Biochemist: Our target is the ATLF-like domain-containing protein from Paenibacillus larvae, and the sequence we have may be one domain of it. It carries the HExxH motif typical of zinc metalloproteases. The binder is an 84-residue minibinder. Here are the two starting sequences.
Target: MVHRTETLLEQFISHIPRNILVGSVEKMNQDAAFIFTDNSLVFYDGNPDDLGFYNPAKKNLIIQINHEGHILKKDEVINTLFHEFGHTVDDLLFDNISLEKEFNEIYEEEKDNITIEEYIKEDSVEFFGGVFGYLYSPNLQQREQIQREAPKTCEFIKNLVENYPSL
Starting binder: MLKEDKELTKLLRGNVLIIPRGLTIPPKKADDPDIFEEFLEAGLDWARKQGYSDEEVEEYKQKLINFFPRLRENAIREREEEEQ
What does the site look like?

Structural biologist: It has three parts. The target's helices offer a greasy surface that includes Val2, Leu9, Phe12, Ile13, Leu21, Val22 and Val25. Next comes a target strand, Phe34 to Thr37, whose backbone pairs with a strand in the binder, residues 15 to 19. Around these lie polar and charged residues such as Glu6, Arg18, Asp31, Asn39, Asp45 and Lys58, with Phe43 and Tyr44 close by. The binder covers the site with helix 1, that strand, the loop after it and helix 3, while helix 2 adds a little contact at Val2. Keep in mind that the structures and the binding outcomes alike are computed: plausible, but not measured.

Biochemist: Start with helix 2. True or false: the F36K mutant would outperform the starting design in predicted binding?

Structural biologist: False, the two are predicted to tie, so the starting design remains the current lead. Binder Phe36 has no steady contact with the target, and neither does Lys36. Swapping an aromatic ring for a positive charge probably matters little where the target is out of reach.

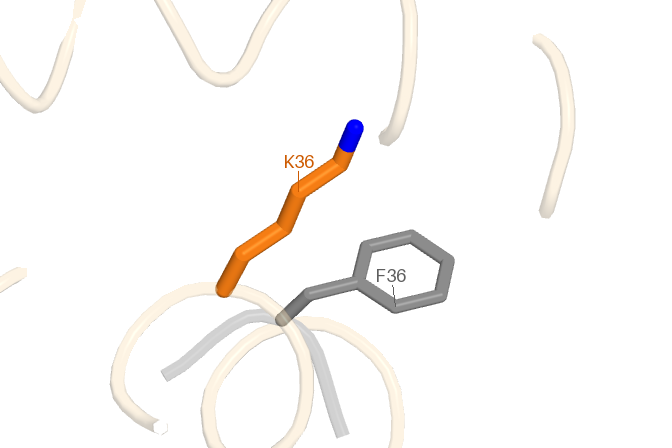
Close-up of F36K, with the old side chain in gray and the new one in orange; no target residue is close enough to be drawn. Dashes in these pictures mark polar contacts in a single prediction; the text follows the consensus of the predictions, so the two can differ.

Biochemist: Now the loop after the binder's strand. What happens to predicted affinity when T24I is introduced?

Structural biologist: Affinity is predicted to rise, and T24I becomes the current lead. Thr24 rests against the target's Phe43; Ile24 reaches both Phe43 and Asn39. A larger, greasier side chain likely suits the aromatic Phe43 better. The gain comes even though two modelled salt bridges disappear elsewhere, binder Asp5 with target Arg18 and binder Arg13 with target Glu6.

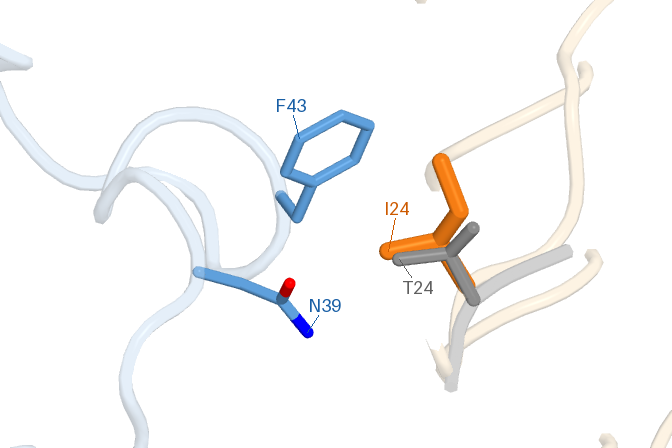
Close-up of T24I with the target's Asn39 and Phe43.

Biochemist: Toward the end of helix 3, can R77Q be regarded as beneficial for predicted engagement of the target?

Structural biologist: No, it is predicted to be inconsequential, and the lead stays as it is. Arg77 forms a salt bridge with the target's Asp45. Gln77 has no charge to offer and only grazes that residue. The bridge therefore seems to add little to the predicted binding.

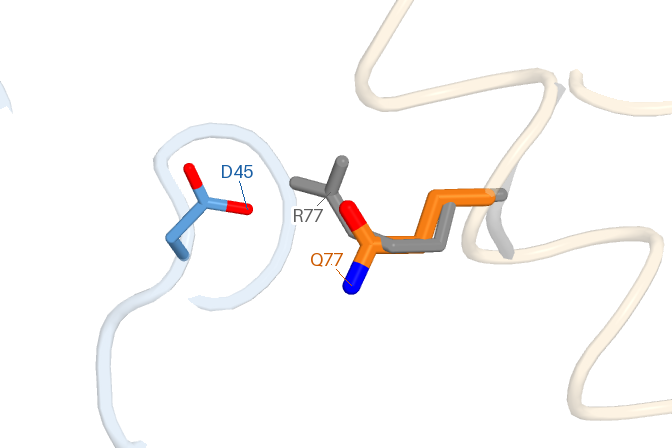
Close-up of R77Q with the target's Asp45.

Biochemist: Next, a double mutant, L23F/R70I, with one replacement in the loop and one in helix 3. If these were the only differences from the current lead, would predicted binding remain the same?

Structural biologist: No, it is expected to decrease, so the pair is not kept. Leu23 gives a backbone hydrogen bond to the target's Asn39, and Phe23 makes only slight contact there. At position 70, Arg and Ile both lie against the target's Lys58, but Ile gives up the positive charge. The lost hydrogen bond may contribute, though the two replacements can't be separated. New polar contacts from binder Asp5 to Arg18 and from binder Asn66 to Asp31 don't make up the difference.

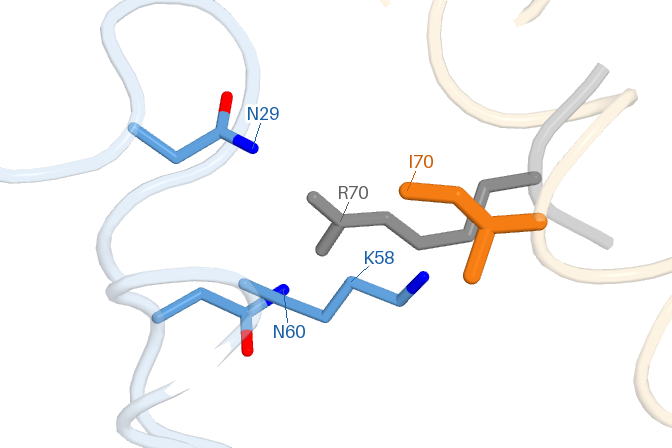
Close-up of R70I with the target's Asn29, Lys58 and Asn60.

Biochemist: At the end of helix 1, where the strand begins, is the N15R mutant worse at predicted binding than the current lead?

Structural biologist: No, they're predicted to be comparable, and the lead is unchanged. Asn15 packs against the target's Val25, and its backbone pairs with Ala33 and Phe34. Arg15 keeps all of that and adds hydrogen bonds to Gln30's side chain and to the backbone of Val25 and Gln30. Those extra bonds bring no predicted gain, perhaps because polar groups like these already bond well with water.

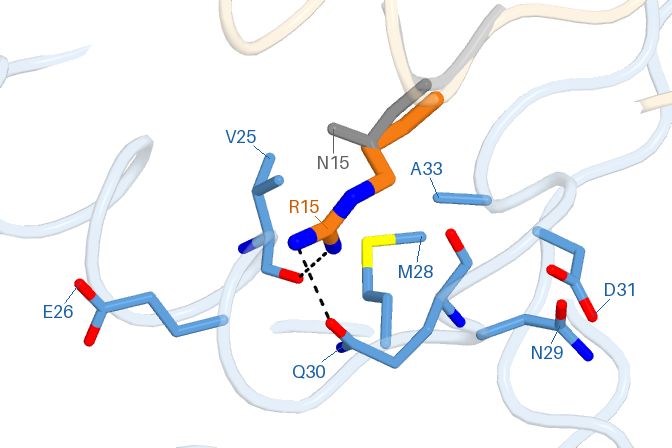
Close-up of N15R with the target's Val25, Glu26, Met28, Asn29, Gln30, Asp31 and Ala33.

Biochemist: Another pair, A42K in helix 2 with F67L in helix 3. If it were made, would predicted binding suffer?

Structural biologist: No, binding is predicted to improve, and A42K/F67L joins T24I in the current lead. The contacts don't readily explain it. Residue 42 has no steady target contact as Ala or as Lys. Phe67 packs on the target's Ala32, Ile35 and Tyr44, whereas the smaller Leu67 touches Ile35 and Tyr44 only lightly. Binder Asn66 does gain a hydrogen bond to Asp31, but some packing by binder Leu17 and Ile19 is lost. Since the replacements came together, neither can claim the credit.

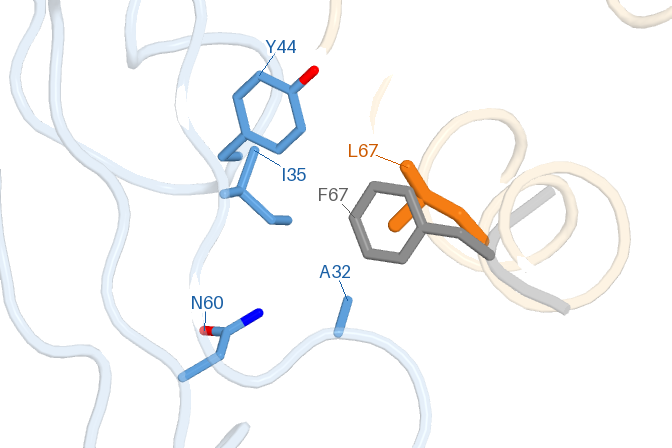
Close-up of F67L with the target's Ala32, Ile35, Tyr44 and Asn60.

Biochemist: Here's a conservative one in a binder loop. True or false: the K29R mutant would outperform the current lead in predicted binding?

Structural biologist: False, the two are predicted to tie, and the lead stands. Neither Lys29 nor Arg29 holds a steady contact with the target, and both are positively charged, so little changes. Binder Leu17 regains its packing on the target's Ala32, with no visible benefit.

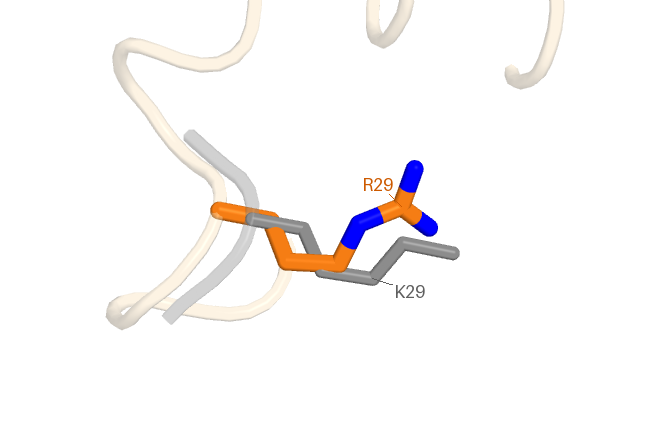
Close-up of K29R; no target residue is close enough to be drawn.

Biochemist: Back to helix 1. What happens to predicted affinity with L11R?

Structural biologist: Affinity is predicted to fall, so Leu11 is retained. Leu11 packs on the target's Val22 and Val25. Arg11 leaves them for a salt bridge with Glu26. That bridge probably can't repay the loss of greasy contact, and nearby packing by binder Leu8, Leu12 and Asn15 thins out as well.

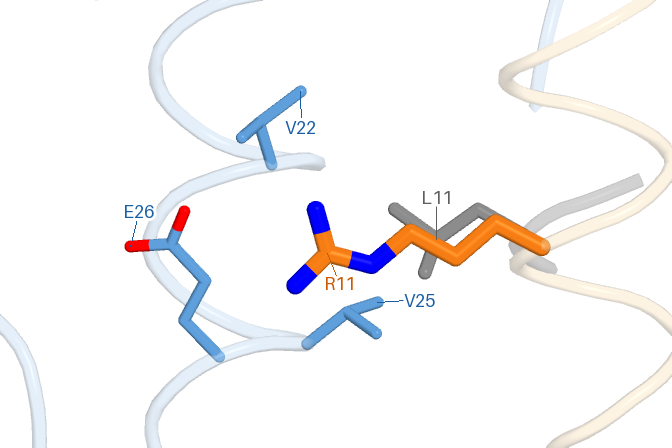
Close-up of L11R with the target's Val22, Val25 and Glu26.

Biochemist: One position along, and paired with a change in helix 3: can L12K/N74P be regarded as beneficial for predicted engagement?

Structural biologist: No, it is predicted to be strongly detrimental, and the lead doesn't change. Leu12 sits among the target's Leu9, Phe12, Ile13 and Phe34, while Asn74 hydrogen-bonds to Phe43's backbone and to Asp45. In the double mutant the binder is modelled in a different pose. Lys12 makes only slight contact with Asn39, and Pro74 lies against Glu10, Ile13 and Ser14. A charged Lys is a poor match for that greasy pocket, and Pro lacks the side-chain polarity of Asn, but the share of each is unknown.

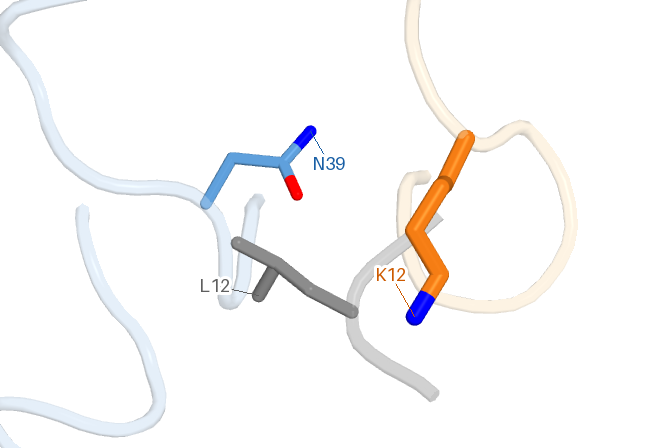
Close-up of L12K, with the old binder laid onto the new pose and the target's Asn39 shown.

Biochemist: In the loop after the strand, if R21E were the only difference from the current lead, would predicted binding remain the same?

Structural biologist: Yes, it is expected to remain the same, so the lead is kept. Arg21 only brushes the target's Asp38, Asn39 and Gly69, and Glu21 only brushes Asp38 and Asn39. With contact that light, even a reversal of charge seems to count for little.

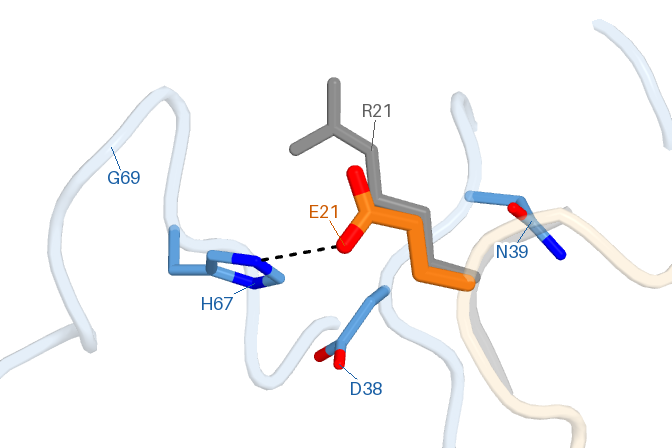
Close-up of R21E with the target's Asp38, Asn39, His67 and Gly69.

Biochemist: At the start of helix 3, is the Y60R mutant worse at predicted binding than the current lead?

Structural biologist: No, it's predicted to be better, and Y60R is carried forward in the current lead. Its own contacts don't say why, because neither Tyr60 nor Arg60 steadily touches the target. Further along the same helix, binder Leu67 now packs on Tyr44, Leu71 on Phe43, and Arg70 forms a salt bridge with Asp45. The benefit may be indirect, but that is only a guess.

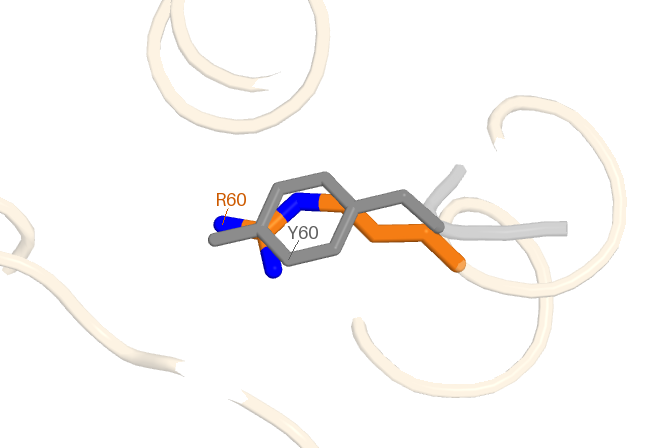
Close-up of Y60R; no target residue is close enough to be drawn.

Biochemist: Near the binder's first residues, if E4N were made, would predicted binding suffer?

Structural biologist: No, it is predicted to hold steady, and the lead remains. Glu4 has no steady contact, and Asn4 merely skims the target's Arg18. Removing a negative charge that isn't engaging the target probably costs little.

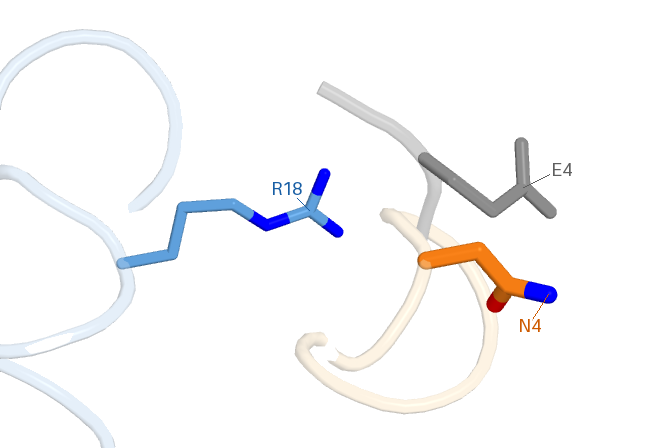
Close-up of E4N with the target's Arg18.

Biochemist: Helix 1 again. True or false: the L8S mutant would outperform the current lead in predicted binding?

Structural biologist: False, it is predicted to underperform, so Leu8 stays. Leu8 packs on the target's Ile13, Arg18 and Leu21. Ser8 is small and polar, and only grazes the same three residues. The lost greasy contact is the likely reason.

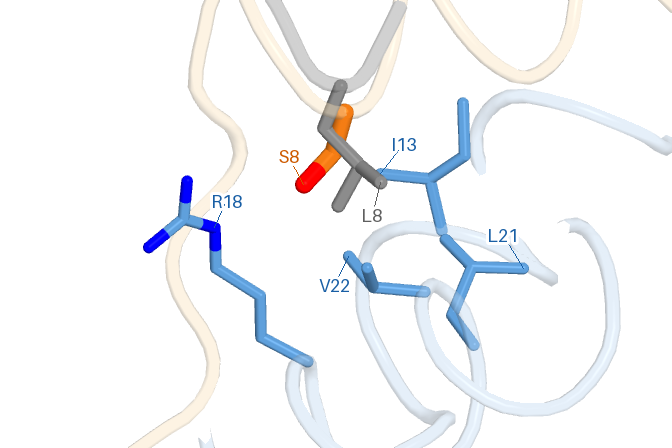
Close-up of L8S with the target's Ile13, Arg18, Leu21 and Val22.

Biochemist: Position 67 in helix 3 is now Leu. What happens to predicted affinity with L67E?

Structural biologist: Affinity is predicted to fall sharply, and Leu67 is kept. Leu67 packs on the target's Tyr44. Glu67 has only faint contact with Ala32, Ile35, Tyr44 and Asn60, and binder Glu78 loses its packing on Val42. A negative charge is likely a poor fit beside Ile35 and the ring of Tyr44.

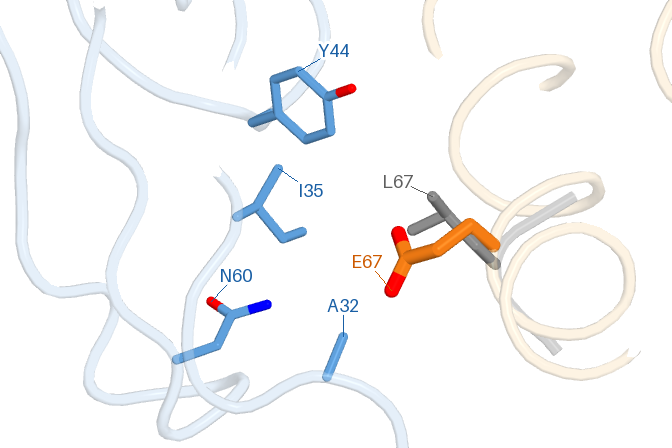
Close-up of L67E with the target's Ala32, Ile35, Tyr44 and Asn60.

Biochemist: On helix 1, can R13K be regarded as beneficial for predicted engagement?

Structural biologist: No, it is predicted to be inconsequential, and the lead holds. Arg13 touches the target's Glu6 only lightly. Lys13 does the same, with a slight touch on Leu9. The positive charge is preserved, so a tie is unsurprising.

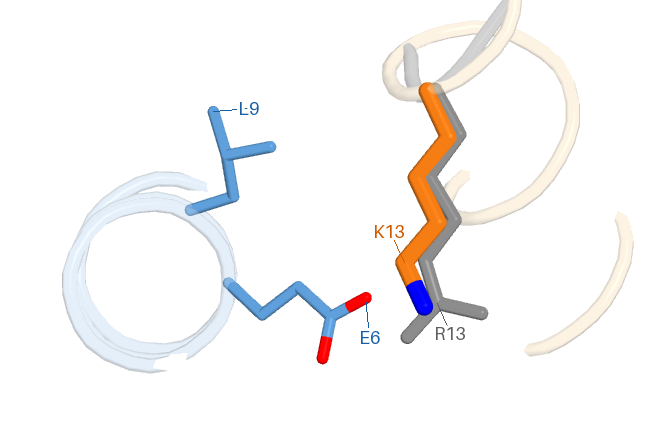
Close-up of R13K with the target's Glu6 and Leu9.

Biochemist: Now N15I/I18K, both on the segment that pairs with the target's strand. If these were the only differences, would predicted binding remain the same?

Structural biologist: No, it is expected to decrease greatly, and the pair is dropped. In the lead, Asn15 packs on the target's Val25 and Ala33 and pairs through its backbone with Ala33 and Phe34, while Ile18 packs on Met1, Val2 and Thr5. The double mutant has no reliably modelled arrangement, so its new contacts can't be read. A charged Lys replacing greasy Ile18 may be part of the trouble, but the two replacements aren't separated.

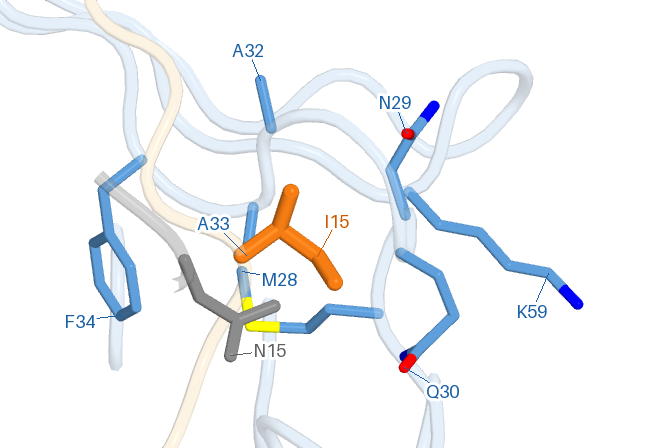
Close-up of N15I, laid onto the earlier design's pose, with the target's Met28, Asn29, Gln30, Ala32, Ala33, Phe34 and Lys59.

Biochemist: At the end of the binder's strand, together with a helix 3 change: is the I19D/N66Q mutant worse at predicted binding than the current lead?

Structural biologist: Yes, far worse by prediction, so the lead is untouched. Ile19 makes backbone hydrogen bonds to the target's Phe36 and Thr37, and Asn66 hydrogen-bonds to Asp31. Once again the model can't place the mutant's interface with confidence. Asp puts a negative charge where a greasy side chain was, which may disturb the strand, but Gln66 could also contribute.

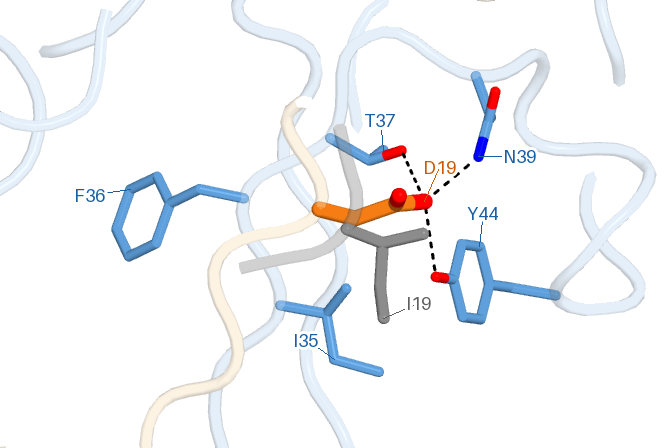
Close-up of I19D with the target's Ile35, Phe36, Thr37, Asn39 and Tyr44.

Biochemist: And the same strand position with a different partner, I19N/L71I. If it were made, would predicted binding suffer?

Structural biologist: Yes, it is predicted to suffer badly, and the lead is retained. Besides the Ile19 backbone bonds, this mutant alters Leu71, which packs on the target's Phe43 and Tyr44. No dependable pose emerges here either. Asn is uncharged but still polar, so polarity at position 19 is a plausible common problem, although each mutant at that position also carried a second replacement.

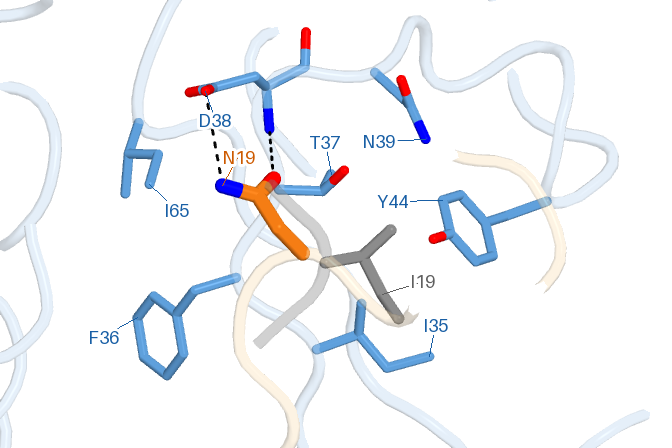
Close-up of I19N with the target's Ile35, Phe36, Thr37, Asp38, Asn39, Tyr44 and Ile65.

Biochemist: Which design ends up as the overall best?

Structural biologist: The one carrying T24I, A42K, F67L and Y60R. It is predicted to bind far better than the starting design.
Final binder: MLKEDKELTKLLRGNVLIIPRGLIIPPKKADDPDIFEEFLEKGLDWARKQGYSDEEVEERKQKLINLFPRLRENAIREREEEEQ

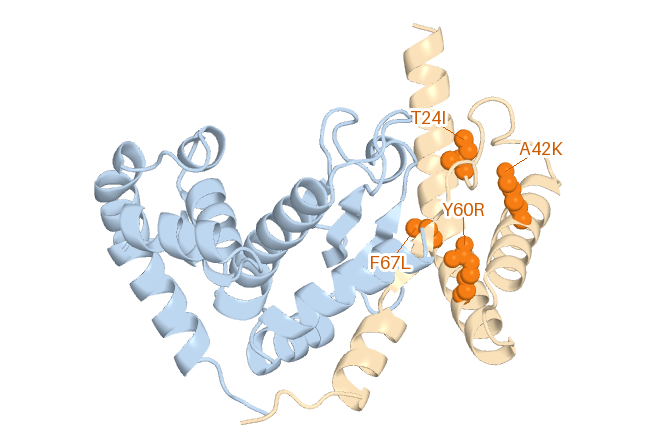
The whole final complex, with the target in pale blue, the binder in pale orange, and the side chains that differ from the start as orange spheres.

Biochemist: So what does this target want from a binder?

Structural biologist: The predictions favor greasy side chains on helix 1, facing the target's helices. Leu8 and Leu11 each lost predicted binding when made polar or charged on their own. Leu12 probably belongs with them, though it was tested only alongside N74P. The strand, residues 15 to 19, supplies backbone pairing with the target's Phe34 to Thr37. Position 15 tolerates Arg, so its side chain has some freedom. Keeping Ile at 18 and 19 looks prudent, but the evidence there comes only from double mutants.

Biochemist: And the loop and helix 3?

Structural biologist: In the loop, Ile24 is favored over Thr against Phe43 and Asn39. On helix 3, position 67 wants an uncharged, greasy side chain near Tyr44: Leu serves well and Glu is strongly disfavored. Whether Leu itself beats Phe is unresolved, because A42K came with it. Around that patch, Asn66 meets Asp31, Asn74 meets Phe43's backbone and Asp45, and Arg70 meets Asp45, so polar or positive groups look sensible there, though none was tested alone.

Biochemist: What should a designer avoid, and where is there freedom?

Structural biologist: Avoid trading greasy contact for a single new salt bridge, as L11R does, and avoid charge at position 67. Be wary of polar groups at 19. Positions 4, 13, 21, 29, 36 and 77 tolerated the one replacement tried at each, so they look like places to adjust other properties. Y60R is the reminder that a residue without steady target contact can still shift the prediction, for reasons the contacts don't settle.